Q: What is the target, and where does the binder sit?

A: It is a thioester dehydrase from Spartinivicinus, possibly just one domain. The site combines an exposed strand, a neighbouring helix with hydrophobic side chains, and nearby loops.

Q: The target sequence is: MELPDYSIEQQADQQATVVLTITESLPHFAGHFPNQPVLPGVVQVDWAIHFALQLGLGQASVKQLEVIKFQQLVMPPTTLYLSLERLASGKTKFSFTNKEHVFSSGRIVWGNP

The starting design, a 63-residue minibinder, is: MKATIIFSRDENGRAYVTMTIEGFEELIEIYEEIQELLRQGRAEEISERAMRLLRLIIFHLLN

Co-folded model of the target and the binder:
């Protein structure tokens, strides 16, 4: 899916942080919803998968998504921080925050190469 | 696609949704189809089932 403007704030072997600039112009807000633009949860998860693969914190394809939580609505304009961590199990944990609140989080279970 | 959906409240009483999902690509295909219909001005062709699925992922907090 279309990505927002972003920058890599930090990257290490098993962890990264991506800063995402969320504007009303993103196509994901079209028709969602006439009086209340909301970033779809499915888009947030797709971006987490994309960056996990891009940054070497994932592999192959997604087998399963575990314990995906949507705790607060993401509304434009805003800045999101995507935190990614490759766990010892080989799963990847993610969260979307604004440094004060958690908007969403979950774990990605990767398929075999 | 398989999903387990749990509705919960946090320590402040705010509602949130927890999901476990297999077959995420199918969910993406449904979402992209809905978005294309909206871009074409064909919102009336979106099934109630498809809109309900999308709302579960987006709107746990809006009503």
């Amino acid at each position: 899916m279309e990505l927002p403007d972003y920058s890599i704030e930090q990257q290490a072997d098993q962890q990264a942080t991506v800063v995402l600039t969320i504007t009303e112009s993103l196509p994901h807000f079209a028709g969602h919803f006439p009086n209340q633009p909301v970033l779809p949860g499915v888009v947030q998860v797709d971006w987490a998968i994309h960056f996990a693969l891009q940054l070497g914190l994932g592999q192959a394809s997604v087998k399963q998504l575990e314990v995906i939580k949507f705790q607060q609505l993401v509304m434009p304009p805003t800045t999101l921080y995507l935190s990614l961590e490759r766990l010892a199990s080989g799963k990847t944990k993610f969260s979307f925050t604004n440094k004060e609140h958690v908007f969403s989080s979950g774990r990605i279970v990767w398929g075999n190469p | 696609m398989k999903a387990t959906i749990i509705f919960s409240r946090d320590e402040n009483g705010r509602a949130y949704v927890t999901m476990t999902i297999e077959g995420f690509e199918e969910l993406i295909e449904i979402y992209e189809e809905i978005q294309e219909l909206l871009r074409q001005g064909r919102a009336e062709e979106i099934s109630e089932r498809a809109m309900r699925l999308l709302r579960l992922i987006i709107f746990h907090l809006l009503n």

What kind of evidence do we have?

A: All structures and binding outcomes here are computational estimates, and none has been measured. Each trial is compared with the working design, the best so far.

Q: Is V17L/L62Q likely to make the binder stickier toward the target?

A: No, likely less sticky. Binder Val17 pairs its backbone with target Phe70, while Leu62 has no stable contact. The variant cannot be placed reliably, so the cause is unclear.

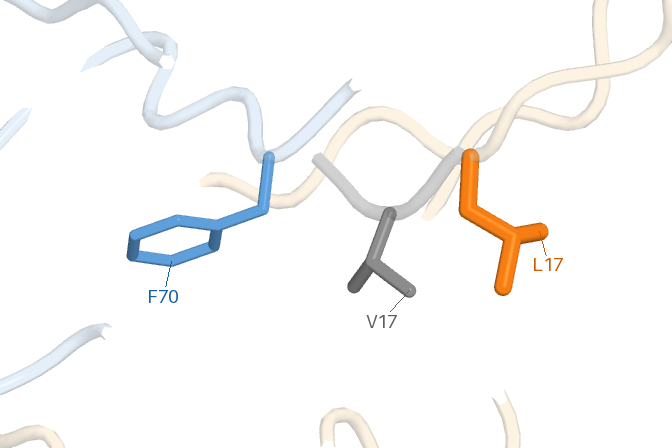
V17L near target Phe70, with the old side chain gray, the new one orange and target residues blue. In every panel, a dashed line is a polar contact in that particular model; only those that persist from model to model count as bonds in the text.

Q: Claim: the R14K/I28T/E32D variant and the working design bind about equally. True or false?

A: False; the variant is predicted to bind worse. Binder Arg14 hydrogen-bonds to target Gln72, Ile28 rests against Val42 and Asp46, and Glu32 grazes Met1. The variant's placement is uncertain, but a smaller, polar threonine may cover Val42 poorly.

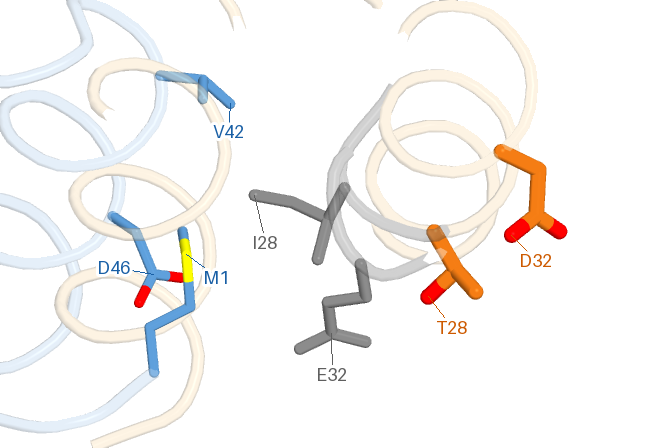
I28T/E32D laid onto the earlier pose, with target Met1, Val42 and Asp46.

Q: Suppose I21A/L61V were introduced. What would happen to binding?

A: It would likely improve greatly, and this becomes the working design. The binder shifts: Ala21 meets target Val62 and Lys63, bonding to the Lys63 backbone, where Ile21 paired with Leu65. Binder Val17 now pairs with target Val67, and Asp10 gains a salt bridge to Lys69. Contacts from Leu61 to target Leu73 and Arg14 to Gln72 disappear. Smaller side chains may allow a better strand alignment, though neither mutation is isolated.

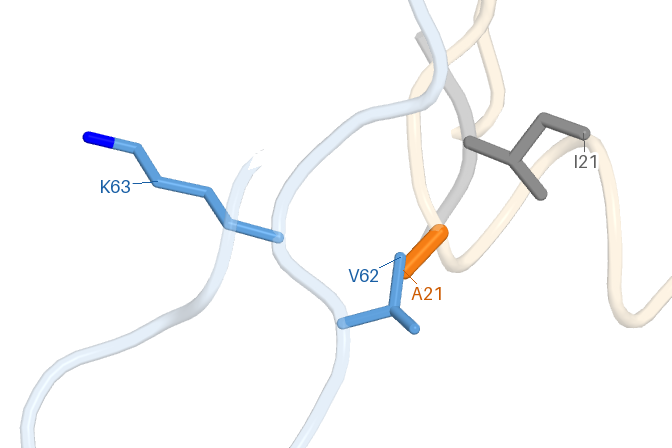
I21A with target Val62 and Lys63, the old binder laid onto the new pose.

Q: Does T18A/L38F/R55K reduce binding?

A: Yes, sharply, by prediction, leaving no dependable pose. Binder Thr18 lies against target Gln64 and Glu66 and hydrogen-bonds to the Val67 backbone; Leu38 touches Gly31, and Arg55 touches Phe33. Alanine lacks threonine's hydroxyl, which may contribute.

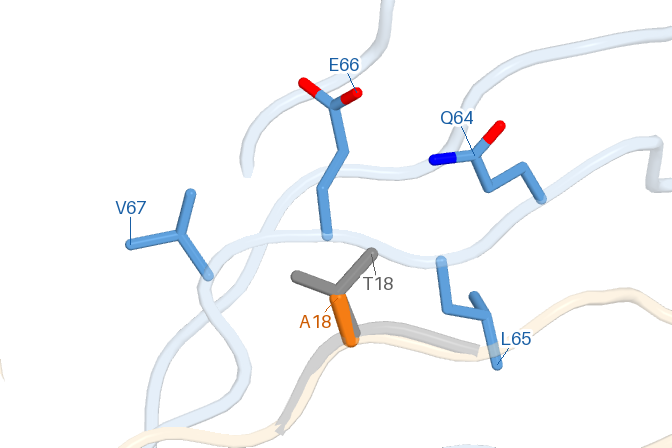
T18A beside target Gln64, Leu65, Glu66 and Val67.

Q: I'm curious whether T18L/T20N holds the target more firmly than the working design does.

A: No, it is expected to hold far less firmly, with no clear placement. Binder Thr20 only brushes target Lys63 and Gln64, making Thr18 the likelier loss. Leucine offers no side-chain hydrogen bond and favors strands less than threonine.

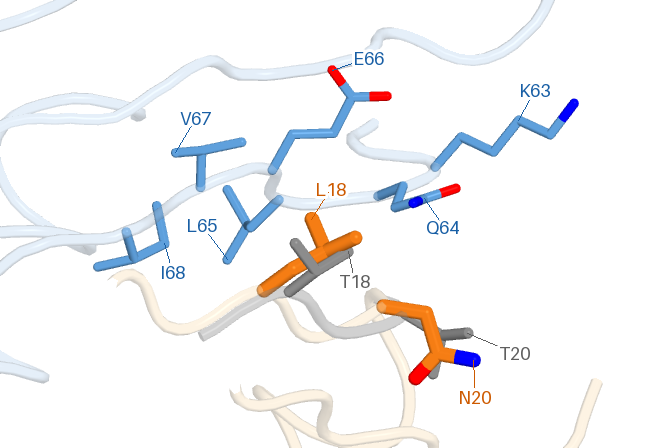
T18L/T20N laid onto the earlier pose, along target Lys63 to Ile68.

Q: Is V17M/L38E/M51L likely to make the binder stickier?

A: No, likely unchanged, so the working design stays. Binder Met17 keeps the backbone bonds to target Val67 and Ile68 and adds contact with Ile68 and Phe70. Glu38 touches Gly31 more lightly than leucine did, and position 51 still skims Phe33. Small gains and losses may cancel.

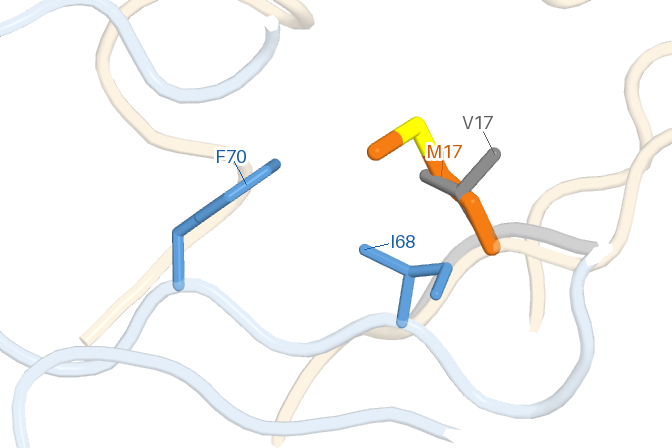
V17M near target Ile68 and Phe70.

Q: Claim: G23A/R55P/I58M and the working design bind about equally. True or false?

A: False; the variant is predicted to bind far better and becomes the working design. Binder Ile58 touched target Pro40; Met58 also reaches Val38 and bonds to the Gly41 backbone. Binder Ile57 gains backbone bonds to Gly41 and Val42. Pro55 gives up arginine's contact with Phe33, and position 23 still has no stable contact. Flexible methionine and proline may reshape the second helix's end, and alanine may steady the first helix, but the credit cannot be divided.

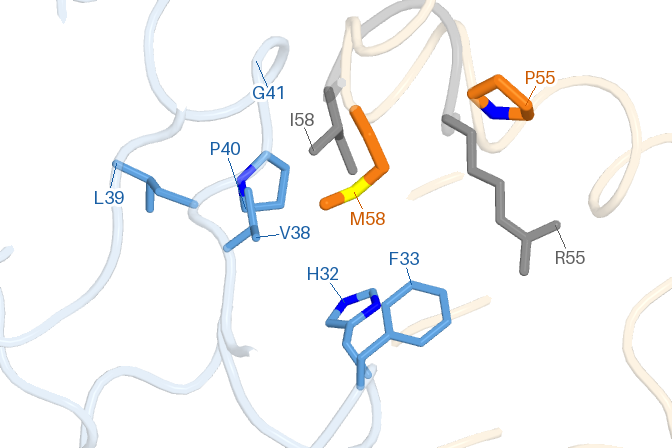
I58M/R55P with target His32, Phe33 and Val38 to Gly41.

Q: Suppose F24W/L62R were introduced. What would happen?

A: Binding would probably weaken greatly. Binder Trp24 meets the same target residues as Phe24: Val42, Val45, Asp46, Ile49 and Leu65. However, binder Leu27 and Ile28 lose Val42, perhaps displaced by the larger ring. Charged Arg62 also loses leucine's hydrophobic contact with target Phe70.

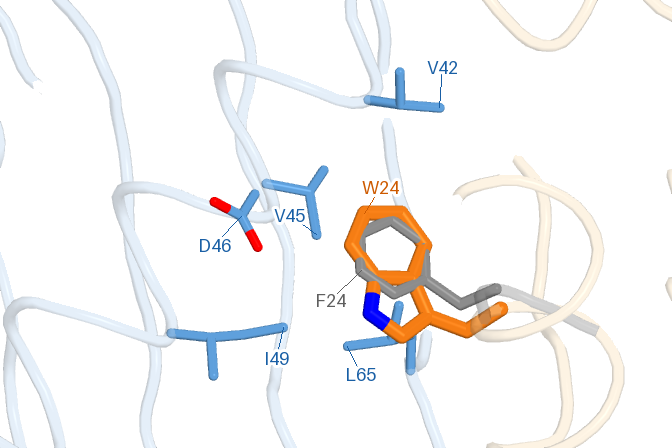
F24W among target Val42, Val45, Asp46, Ile49 and Leu65.

Q: Does R14Q/F24A reduce binding?

A: Yes, it is predicted to. Binder Ala24 only grazes target Leu65, probably leaving phenylalanine's hydrophobic patch underfilled, and Ile28 loses Val42. Position 14 moves from target Gln71 to Lys69.

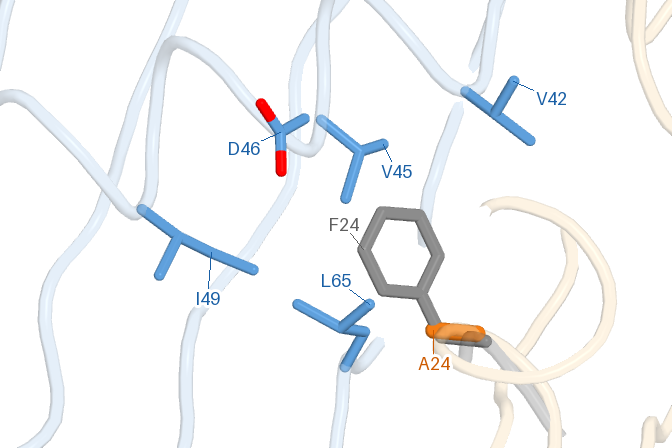
F24A facing target Val42, Val45, Asp46, Ile49 and Leu65.

Q: I'm curious whether Y16L/T18Y/L62M holds the target more firmly.

A: No, far less firmly in the prediction, which settles on no pose. Binder Tyr16 lies against target Val67 and Lys69, and Leu62 against Phe70. Both are replaced along with Thr18, whose short reach to the target backbone tyrosine probably cannot mimic.

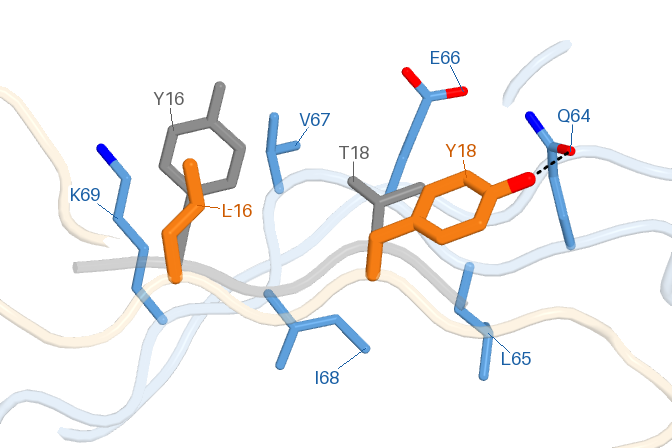
T18Y/Y16L along target Gln64 to Lys69.

Q: Is F24L/L38H likely to make the binder stickier?

A: No, likely unchanged, and it is not kept. Binder Leu24 retains target Val42, Val45 and Leu65 but loses Asp46 and Ile49. His38 touches Ala30 as well as Gly31. Leucine seems to cover enough of the hydrophobic patch, though gains elsewhere, such as binder Met19 meeting target Ile68, may compensate.

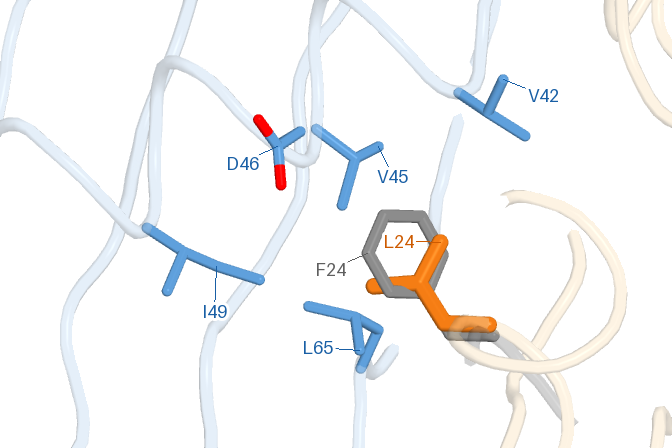
F24L with target Val42, Val45, Asp46, Ile49 and Leu65.

Q: Claim: A15P/M58T/F59Y and the working design bind about equally. True or false?

A: False; the variant is computed to bind far worse. Binder Thr58 keeps the Gly41 backbone bond but trades target Val38 and Pro40 for His32 and Phe33. Tyr59 keeps phenylalanine's contacts and adds Ile68, while position 15 remains marginal. Binder Gln35 loses its bond to His32. Losing methionine's hydrophobic reach could matter, as could a proline distorting the binder's strand.

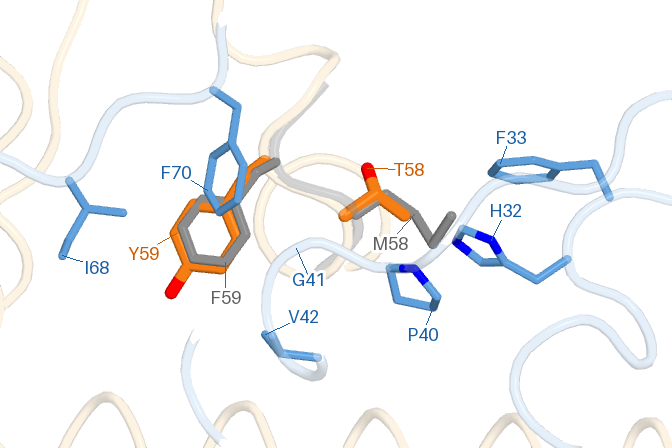
F59Y/M58T with target His32, Phe33, Pro40, Gly41, Val42, Ile68 and Phe70.

Q: Suppose Y16D/Q35H/L62T were introduced. What would happen?

A: Binding would probably weaken. Binder His35 exchanges glutamine's hydrogen bond to target His32 for one to the Pro27 backbone. Asp16 still touches Val67 and Lys69, and Thr62 bonds to the Phe70 backbone in place of leucine's nonpolar contact. The new polar contacts may not repay the lost hydrophobic surface.

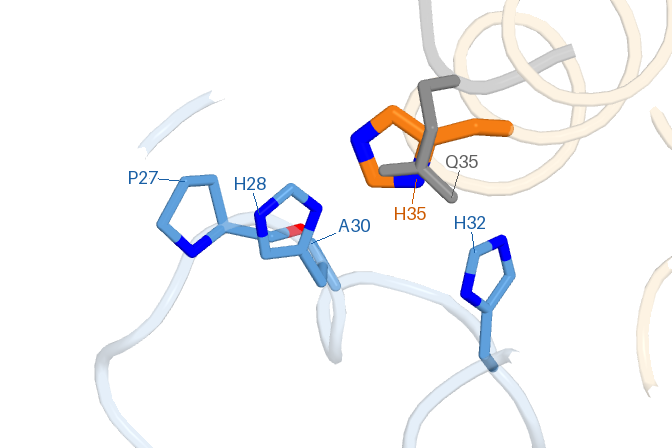
Q35H near target Pro27, His28, Ala30 and His32.

Q: Does T18W/F24M reduce binding?

A: Yes, a large drop is predicted, with no trustworthy pose. Binder Thr18's bond to the target strand and Phe24's fit against the helix are both at stake. Every Thr18 replacement so far fares this way, suggesting its size and hydroxyl matter, though it never changes alone.

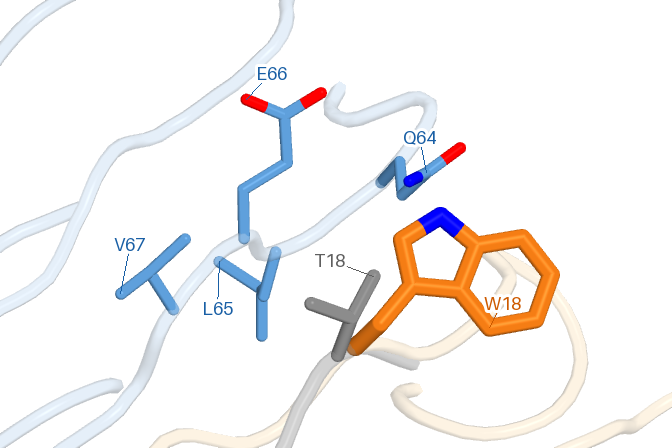
T18W laid onto the earlier pose, beside target Gln64 to Val67.

Q: I'm curious whether Y31F/E32L holds the target more firmly.

A: No, it is expected to hold far less firmly, and its position is unresolved. Binder Tyr31 lies against target Met1, Pro40, Val42 and Val43 and hydrogen-bonds to His28. Phenylalanine removes the hydroxyl, a plausible cause since Glu32 only skims Met1, though Leu32 could contribute.

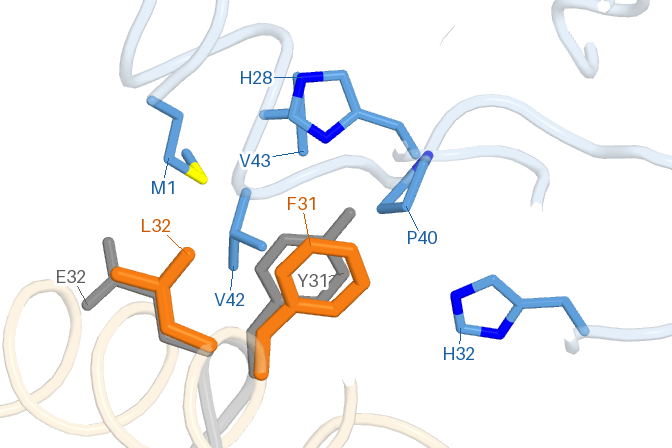
Y31F/E32L laid onto the earlier pose, with target Met1, His28, His32, Pro40, Val42 and Val43.

Q: Is R14E/I57L likely to make the binder stickier?

A: No, likely less sticky. Binder Glu14 leaves target Gln71 and forms a salt bridge with Lys69. Leu57 keeps the backbone bonds to Gly41 and Val42 but loses isoleucine's packing against Val42, and binder Leu27 loses Val42 too. Poorer hydrophobic fit may outweigh the added charge pair.

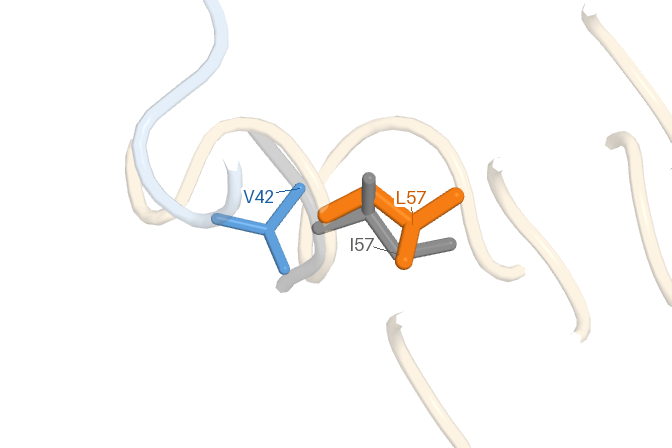
I57L beside target Val42.

Q: Claim: V17L/Y31H/L62Q and the working design bind about equally. True or false?

A: False; the variant is predicted to bind worse. Binder His31 keeps target Pro40, Val42 and Val43 but loses Met1 and the His28 bond, perhaps being too short. Leu17 retains its backbone pairing without packing against Ile68, and Gln62 loses Phe70. Any of these could contribute.

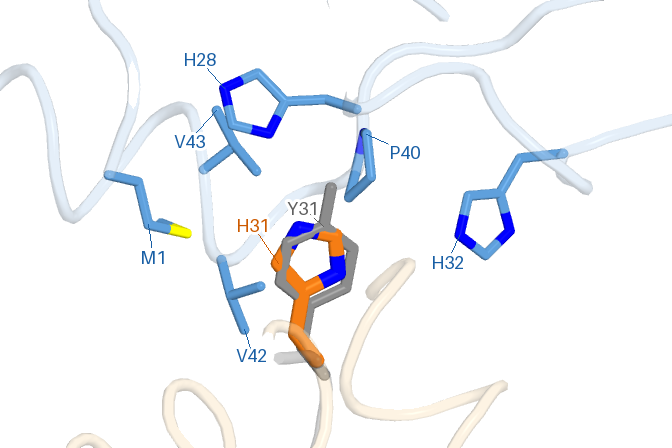
Y31H with target Met1, His28, His32, Pro40, Val42 and Val43.

Q: Suppose R14E/I57L/H60I were introduced. What would happen?

A: Binding would probably weaken. Binder Glu14 bridges to target Lys69 and hydrogen-bonds to Gln71, but Leu57 again loses side-chain contact with Val42. Ile60, like histidine, only brushes Leu73, and binder Leu62 leaves Phe70. Adding H60I does not appear to rescue the other two mutations.

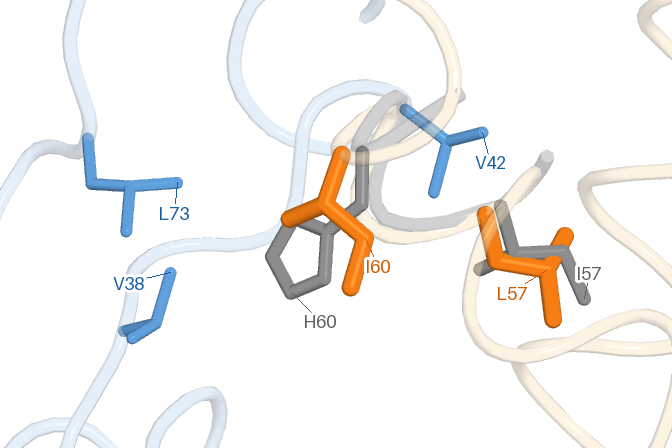
I57L/H60I near target Val38, Val42 and Leu73.

Q: Does D10L/V17F/I57V reduce binding?

A: Yes, greatly, according to the prediction. Uncharged binder Leu10 loses the salt bridge to target Lys69, and the shorter Val57 loses the backbone bonds to Gly41 and Val42. Phe17 preserves valine's contacts, so the other two mutations are the likelier causes.

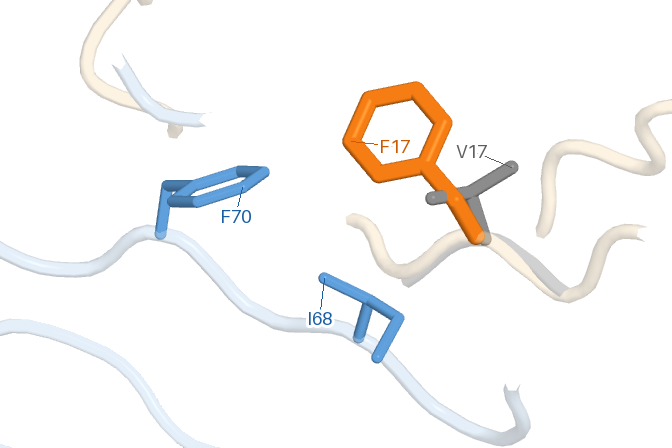
V17F near target Ile68 and Phe70.

Q: Which design comes out best overall?

A: The one carrying I21A/L61V and G23A/R55P/I58M, predicted to bind far better than the start, with a confidently modelled interface.

Its sequence is: MKATIIFSRDENGRAYVTMTAEAFEELIEIYEEIQELLRQGRAEEISERAMRLLPLIMFHVLN

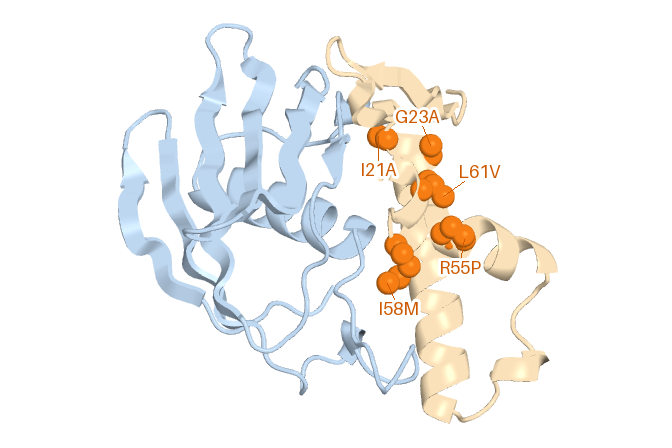
The final complex, with the target pale blue, the binder pale orange and side chains that differ from the start as orange spheres.

Q: What does this target want from a binder?

A: The predictions favor backbone pairing along the target's exposed strand through binder Val17, Met19 and a small Ala21. Thr18 adds a hydrogen bond to the target backbone, and acidic Asp10 meets target Lys69.

Around target Val42, they favor hydrophobic side chains: phenylalanine or leucine at binder position 24, plus Leu27, Ile28 and Ile57. Tyr31 supplies both a ring and a bond to target His28. Met58 covers target Val38 and Pro40, while Phe59 and Leu62 cover Phe70. Binder position 38 appears tolerant of polar residues.

Since mutations always come in groups, the cautions are inferences. The predictions argue against replacing Thr18, Tyr31 or Ile57, putting alanine or tryptophan at position 24, and trading hydrophobic contact for extra polar bonds.